Changes to a minibinder against an HTH arsR-type domain-containing protein

The target was an HTH arsR-type domain-containing protein from Candidatus Bipolaricaulota.

Target sequence: MTVEMDRASGYTSVVERGVMELAKACSALGNAERVRIISYLLARRGSHCGQIAGALGMSSSAFSYHLRLLEEAGLVKRNRNGRLHCLSLTPALEDLLSVGVRRTLAKEGTRWTRKSNAR

Starting binder: SKLVFLVLLDLIKRQAERLAREVAGNPKLVSILESIIRVAEEDLEEMSDDNDEEENERIIAKLMSSLETAAEIEKEQEAASQ

Modelled complex:
Amino acid sequence: MTVEMDRASGYTSVVERGVMELAKACSALGNAERVRIISYLLARRGSHCGQIAGALGMSSSAFSYHLRLLEEAGLVKRNRNGRLHCLSLTPALEDLLSVGVRRTLAKEGTRWTRKSNAR
Amino acid sequence: SKLVFLVLLDLIKRQAERLAREVAGNPKLVSILESIIRVAEEDLEEMSDDNDEEENERIIAKLMSSLETAAEIEKEQEAASQ
């Protein structure tokens, strides 16, 4: 389970580590609200926290909880610029999901970015 | 729901392919990986459009636990000179 190099086979450690990383990604993306956040960011890059939470109809506490999980998984990065916290996707998402699935999520995300832009 | 299923299936298949390439020179490790991925895919197949979100979250937690458990069991069996 740990990757200390006292084992006889490095290949076994690679498989265990890789499977553990897969489990972490599944936990992070295996929630409808977190998928909605990712979808929003795929449709509109560089949005700030309040805009996203409002567009998705999430309370501040629910949004903060899901954002923390996405940050801990390395999928979303927060960039502070003055008082605003802008969110961006990390390259890790492109390593995890195919272009086809990312495109599908981006299309779904336009449902919420359109509402946000309308006001 | 559908988007979560789509995402998880894509995750499993892509990462399985990446890991298989990393261990392609060792057929035993490829077989171990394929067994682990099969269990994960079976767990994922329990998701349904008819399930509520709490039921799907339980399935995802089971999937995560199955991945961790299967990897640990396969590691222990390999260490025992299988």

Every structure and binding outcome here was a prediction from a modelled interface, not a measurement.

The first mutant, L19W+E22L, changed two first-helix residues, Leu19 and Glu22, which lay against target Gly18 and Val14 respectively. The binder ended up with worse predicted binding than the starting design, which remained the incumbent. Its Trp19 reached target Val19, but its Leu22 only grazed Val14, and binder Gln15 lost a hydrogen bond. The bulky indole may have unsettled the helix.

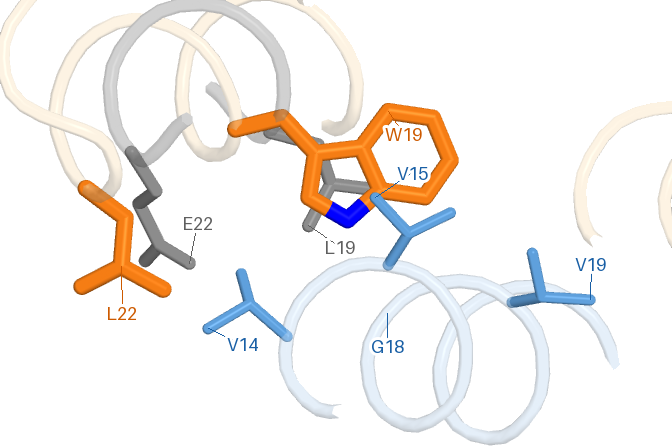
L19W+E22L near target Val14, Gly18 and Val19, with old side chains gray, new ones orange and target residues blue. Dashes in these pictures mark polar contacts in a single prediction; a bond that most other predictions lack is treated as absent in the text.

V4L+L67V changed first-helix Val4, against target Gly30, Asn31, Ala32 and Val35, and third-helix Leu67, against target Val19, Leu22 and Ala23. The prediction was a regression from the incumbent. Binder Leu4 lost Val35 and Val67 kept only Val19, suggesting that neither filled its site as well.

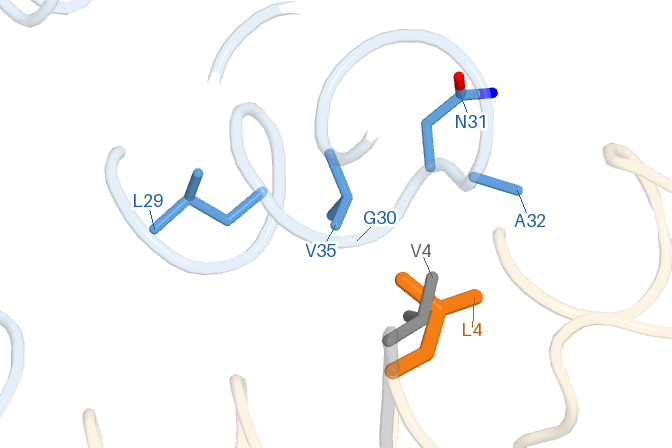
V4L beside target Gly30, Asn31, Ala32 and Val35.

N26M+I60H replaced loop residue Asn26, which brushed target Tyr11, and third-helix Ile60, which rested on target Gly30. With these changes, binding was expected to be far poorer. Binder Met26 had no lasting contact, and His60 only skimmed target Cys26 and Gly30. A polar ring may cover the glycine less well than isoleucine.

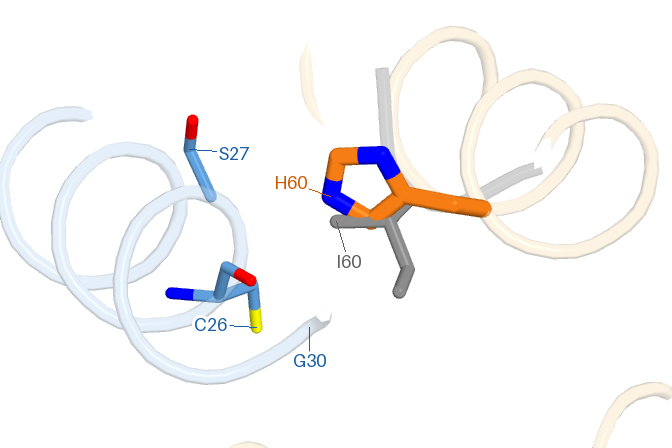
I60H beside target Cys26, Ser27 and Gly30.

D10N+I12E+L19I altered the first helix, where Asp10 hydrogen-bonded to target Ser98, Ile12 touched target Leu22, and Leu19 met target Gly18. This mutant was predicted to bind far less tightly than the incumbent. It could not be placed reliably on the target. Weaker bonding to Ser98 or a charge beside nonpolar Leu22 could have been responsible.

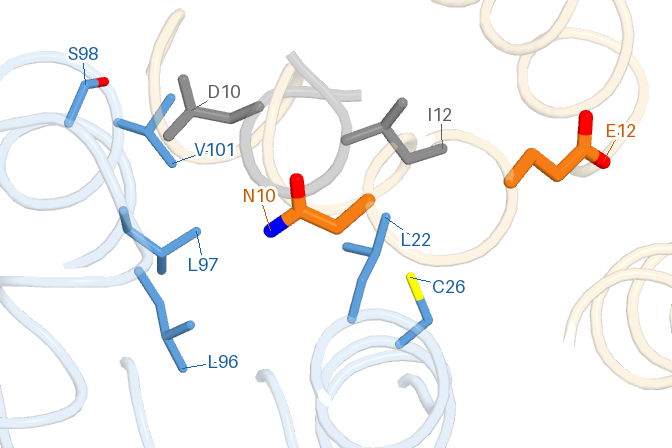
D10N+I12E laid onto the earlier pose, near target Leu22, Leu97, Ser98 and Val101.

V23T+N26S+Q82N changed binder Val23, which lay on target Tyr11, Asn26, which grazed it, and terminal Gln82, which had no regular partner. The mutant was a stronger predicted binder and became the incumbent. None of the new residues held a contact, but the pose shifted, and binder Gln15 and Glu74 bonded to the target backbone at Gly18 and Val19. Releasing Tyr11 may have let the binder settle differently.

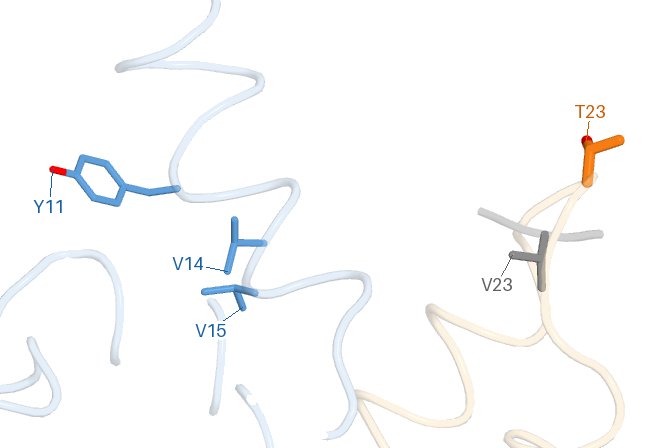
V23T near target Tyr11, Val14 and Val15.

R14K+Q15N changed first-helix Arg14, which touched target Leu97 and Ser98, and Gln15, which bonded to target Gly18 and touched Leu22. Following these changes, the binder was predicted to bind more weakly. Its Lys14 bonded to the target backbone at Glu94, Asp95 and Leu97, and its Asn15 at Leu96. These gains perhaps failed to offset losing the Gly18 bond and one from binder Arg18.

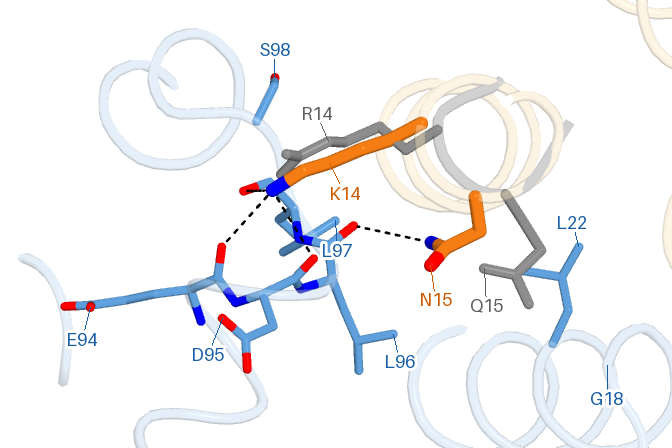
R14K+Q15N near target Gly18, Leu22 and Glu94 through Ser98.

R14E+R18N replaced two first-helix arginines bonded to the target backbone at Leu97 and Asp95. Predicted binding ended up about as before, and the incumbent stayed. Both bonds vanished, although binder Glu14 still touched target Ser98. The bonds were apparently dispensable in this pose, or balanced by new packing elsewhere.

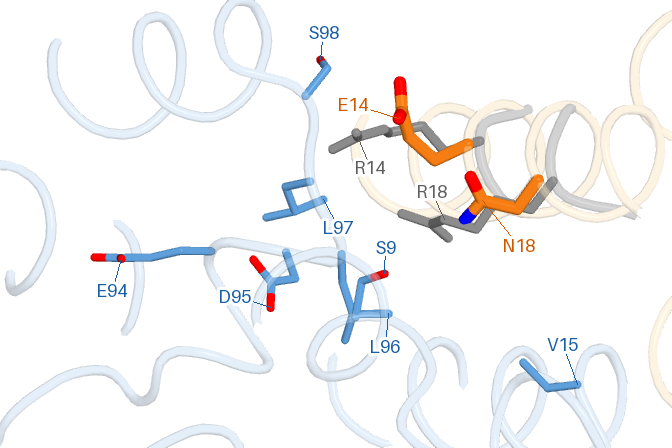
R14E+R18N near target Asp95, Leu97 and Ser98.

L11F+L19A+K75R changed binder Leu11, nestled among target Ala25, Cys26, Leu29, Leu96 and Leu97, along with binder Leu19 and Lys75, which made only glancing contacts. The modelled result was a large regression. Binder Phe11 gained target Leu22 but lost Leu29 and Leu97, while Ala19 and Arg75 touched little or nothing. The rigid ring probably fitted this hydrophobic patch poorly, though it was not tested alone.

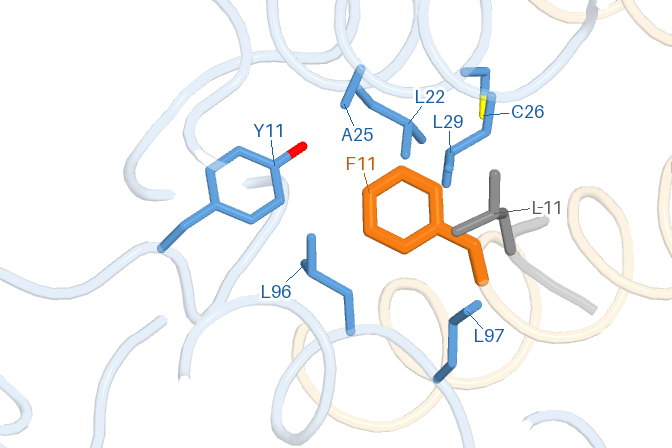
L11F among target Leu22, Ala25, Cys26, Leu29, Leu96 and Leu97.

E22Q+E74A changed binder Glu22, by then without a stable contact, and third-helix Glu74, which bonded to the target backbone at Val19 and Met20. With this pair, binding was expected to be better, and it was carried forward. Binder Gln22 met target Val14 and Val15, while Ala74 lay against target Glu16 and Val19. Removing two negative charges may have eased the approach to a largely nonpolar stretch bearing its own glutamate.

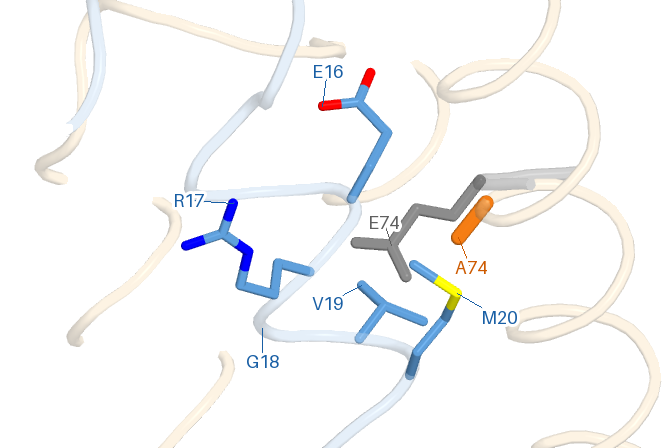
E74A beside target Glu16, Val19 and Met20.

D10G+L11R+E78Q changed binder Asp10, the partner of target Ser98, Leu11 in the hydrophobic patch, and third-helix Glu78, against target Glu16 and Met20. The mutant was predicted to bind far less tightly. No dependable pose emerged, plausibly because glycine lacked aspartate's bonding side chain and arginine brought charge among the target's leucines.

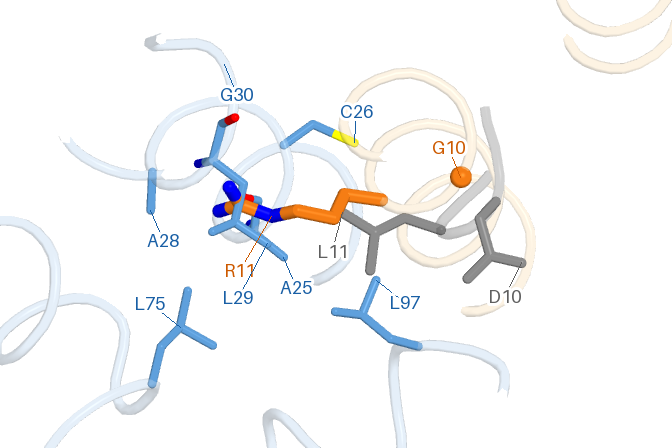
D10G+L11R laid onto the earlier pose, near target Ala25, Cys26, Leu29 and Leu97.

A71G+E78A shortened third-helix Ala71, on target Met20, and Glu78, on target Glu16 and Met20. This was a far weaker predicted binder than the incumbent. Its Gly71 only brushed target Val19, and its Ala78 kept just Glu16. Uncovering Met20 may have hurt, as may glycine's tendency to loosen helices.

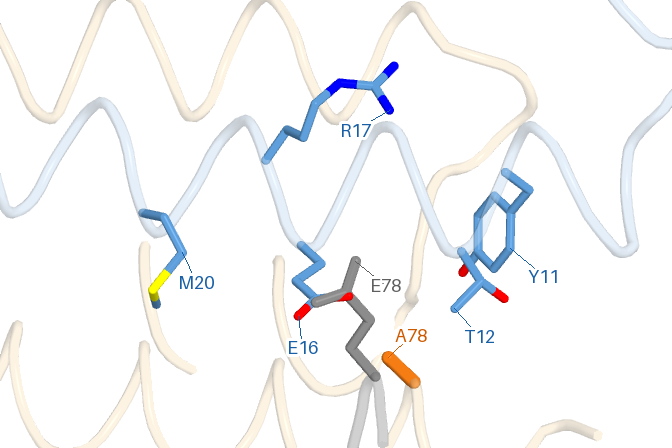
E78A near target Glu16 and Met20.

D10S+Q22L+E78D changed binder Asp10, bonded to target Ser98, Gln22, on target Val14 and Val15, and Glu78, on target Glu16 and Met20. Following these changes, computed binding was much weaker. Binder Ser10 lost the Ser98 bonds, Leu22 kept only Val14, and Asp78 touched target Thr12 and Met20. Serine was probably too short, and nearby binder Val7 and Leu11 also lost packing.

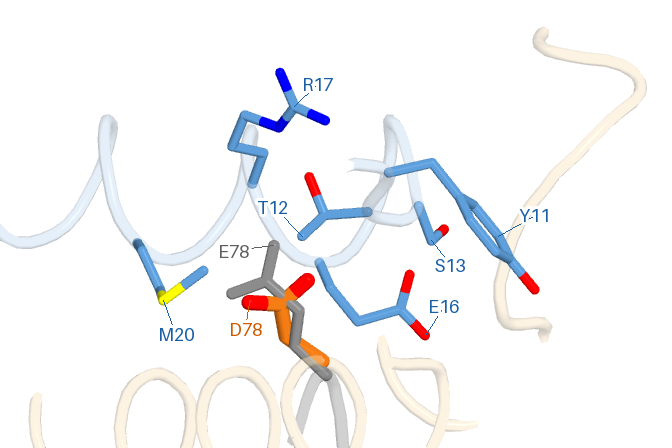
E78D near target Thr12, Glu16 and Met20.

L8Q+Q15M+E78D changed binder Leu8, on target Cys26 and Gly30, Gln15, on target Leu22, and again Glu78, on target Glu16 and Met20. The binder ended up with better predicted binding and became the incumbent. In a shifted pose, its Gln8 bonded to the Cys26 backbone, its Met15 spanned target Gly18, Glu21 and Leu22, and its Asp78 bonded to target Tyr11 and Thr12. Binder Arg18 also formed a salt bridge with target Glu21. Flexible methionine may have improved packing, and aspartate suits exposed backbone amides near a helix start. However, E78D also appeared in the preceding mutant, and no single change could be credited.

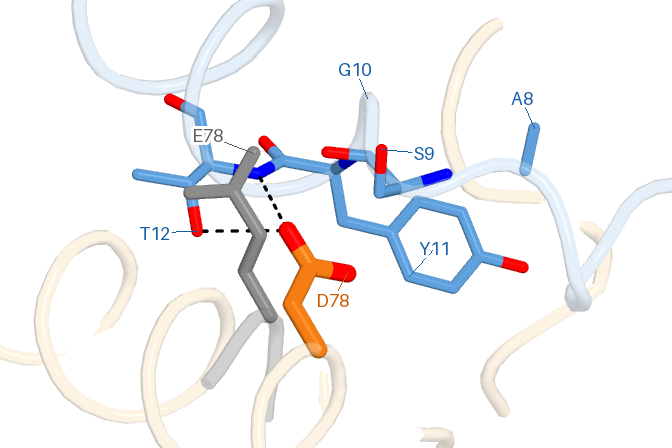
E78D near target Gly10, Tyr11 and Thr12, with the old binder laid onto the new pose.

D10Q+L19F+L67A changed binder Asp10, still bonded to target Ser98, Leu19, on target Val14 and Val15, and Leu67, which skimmed target Val19 and Leu22. The prediction was a large step back. Binder Gln10 traded the Ser98 backbone bond for one to target Leu96, Phe19 moved to target Gly18 and Val19, and Ala67 lost contact. The larger side chains may have displaced the first helix.

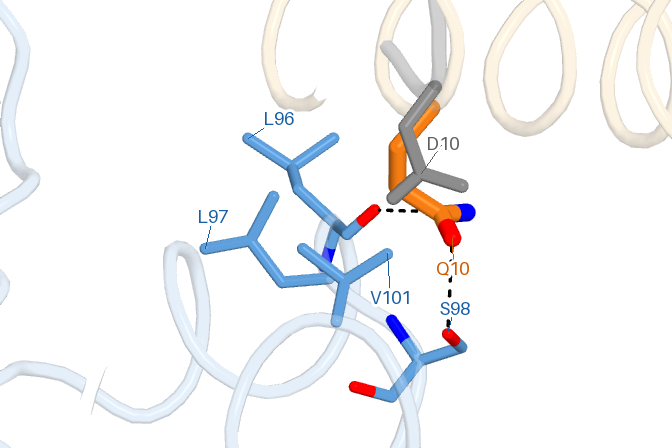
D10Q beside target Leu96, Leu97, Ser98 and Val101.

R14L+A70N changed binder Arg14, which bonded to the target's Asp95 backbone and touched Leu97 and Ser98, and third-helix Ala70, which grazed target Val15. With these changes, binding was expected to be far poorer. The pose shifted, binder Leu14 moved to target Leu22 and Leu96, and Asn70 held no contact. Since an earlier mutant had tolerated glutamate at 14, leucine's pull toward a different patch seemed a likelier cause than lost charge.

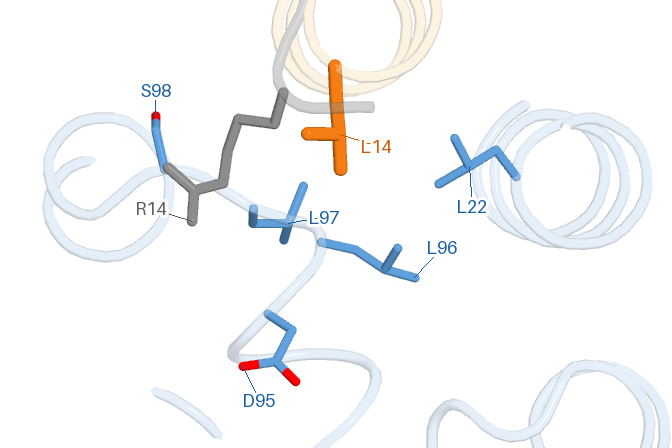
R14L near target Leu22 and Asp95 through Ser98.

Q8L+A70G+A74R changed binder Gln8, bonded to target Cys26, Ala70, near target Val15, and Ala74, tucked against target Tyr11 and Val15 with a backbone bond to Thr12. The mutant was predicted to bind far less tightly. Binder Leu8 regained target Gly30, but Gly70 and Arg74 made no lasting contact. Arginine was probably too large for alanine's niche, though the other changes may have contributed.

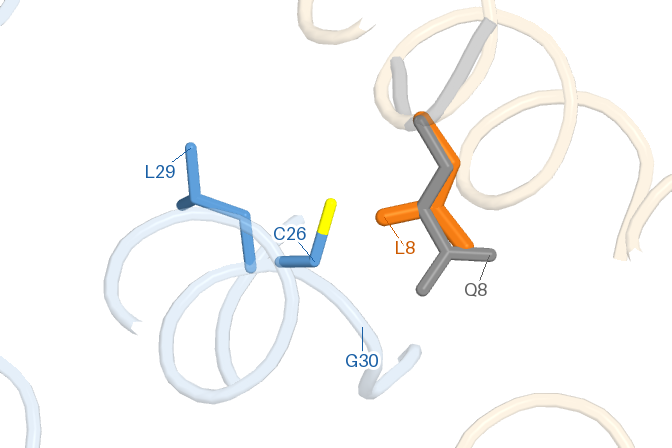
Q8L beside target Cys26, Leu29 and Gly30.

V4I+S26D changed binder Val4, on target Gly30, Asn31 and Ala32, and loop residue Ser26, whose backbone bonded to target Tyr11. Predicted binding was little different, and the incumbent stayed. Binder Ile4 kept the same partners and Asp26 still touched Tyr11 without the bond, suggesting some tolerance at both sites.

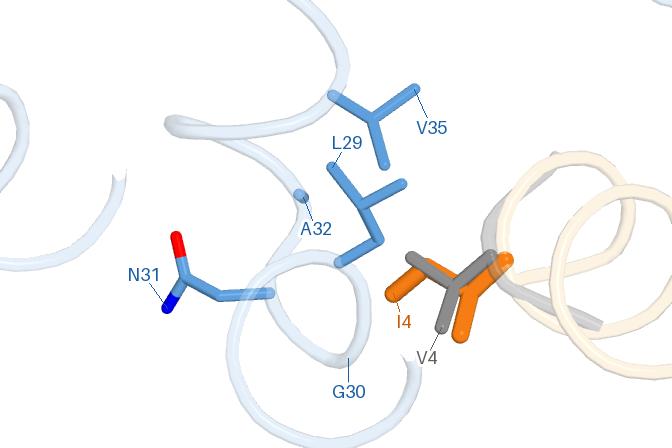
V4I beside target Gly30, Asn31 and Ala32.

The best design came from the thirteenth mutant and carried L8Q+Q15M+E22Q+V23T+N26S+E74A+E78D+Q82N. It had a confidently modelled interface and was predicted to bind far better than the start.

Final binder: SKLVFLVQLDLIKRMAERLARQTAGSPKLVSILESIIRVAEEDLEEMSDDNDEEENERIIAKLMSSLETAAEIAKEQDAASN

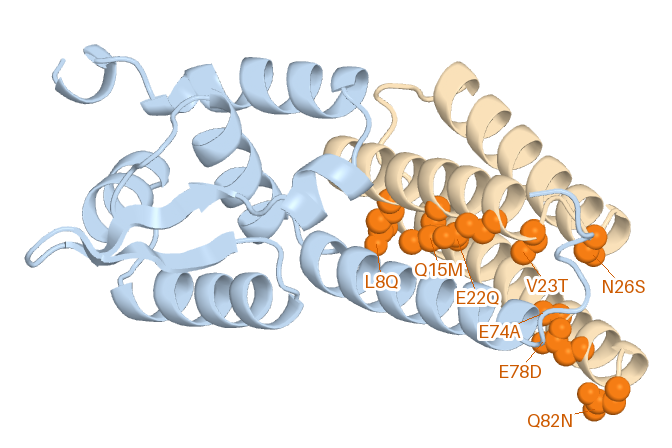
The final complex, with the target pale blue, the binder pale orange and side chains that differ from the start as orange spheres.

Because changes came in groups, preferences at single positions remained inferences. The predictions favored a first helix anchored by Asp10, bonded to target Ser98, and Leu11, in the hydrophobic patch around target Cys26 and Leu97. They favored flanking these with valine or isoleucine at binder position 4, a hydrogen-bonding Gln8, a flexible nonpolar Met15, Leu19 and a neutral polar Gln22. On the third helix they favored a small Ala74 and a short acidic Asp78 facing target Tyr11 and Thr12. They disfavored mutants that replaced binder Asp10, Leu11 or Leu19, put leucine at 14 or arginine at 74, or introduced glycine into a helix.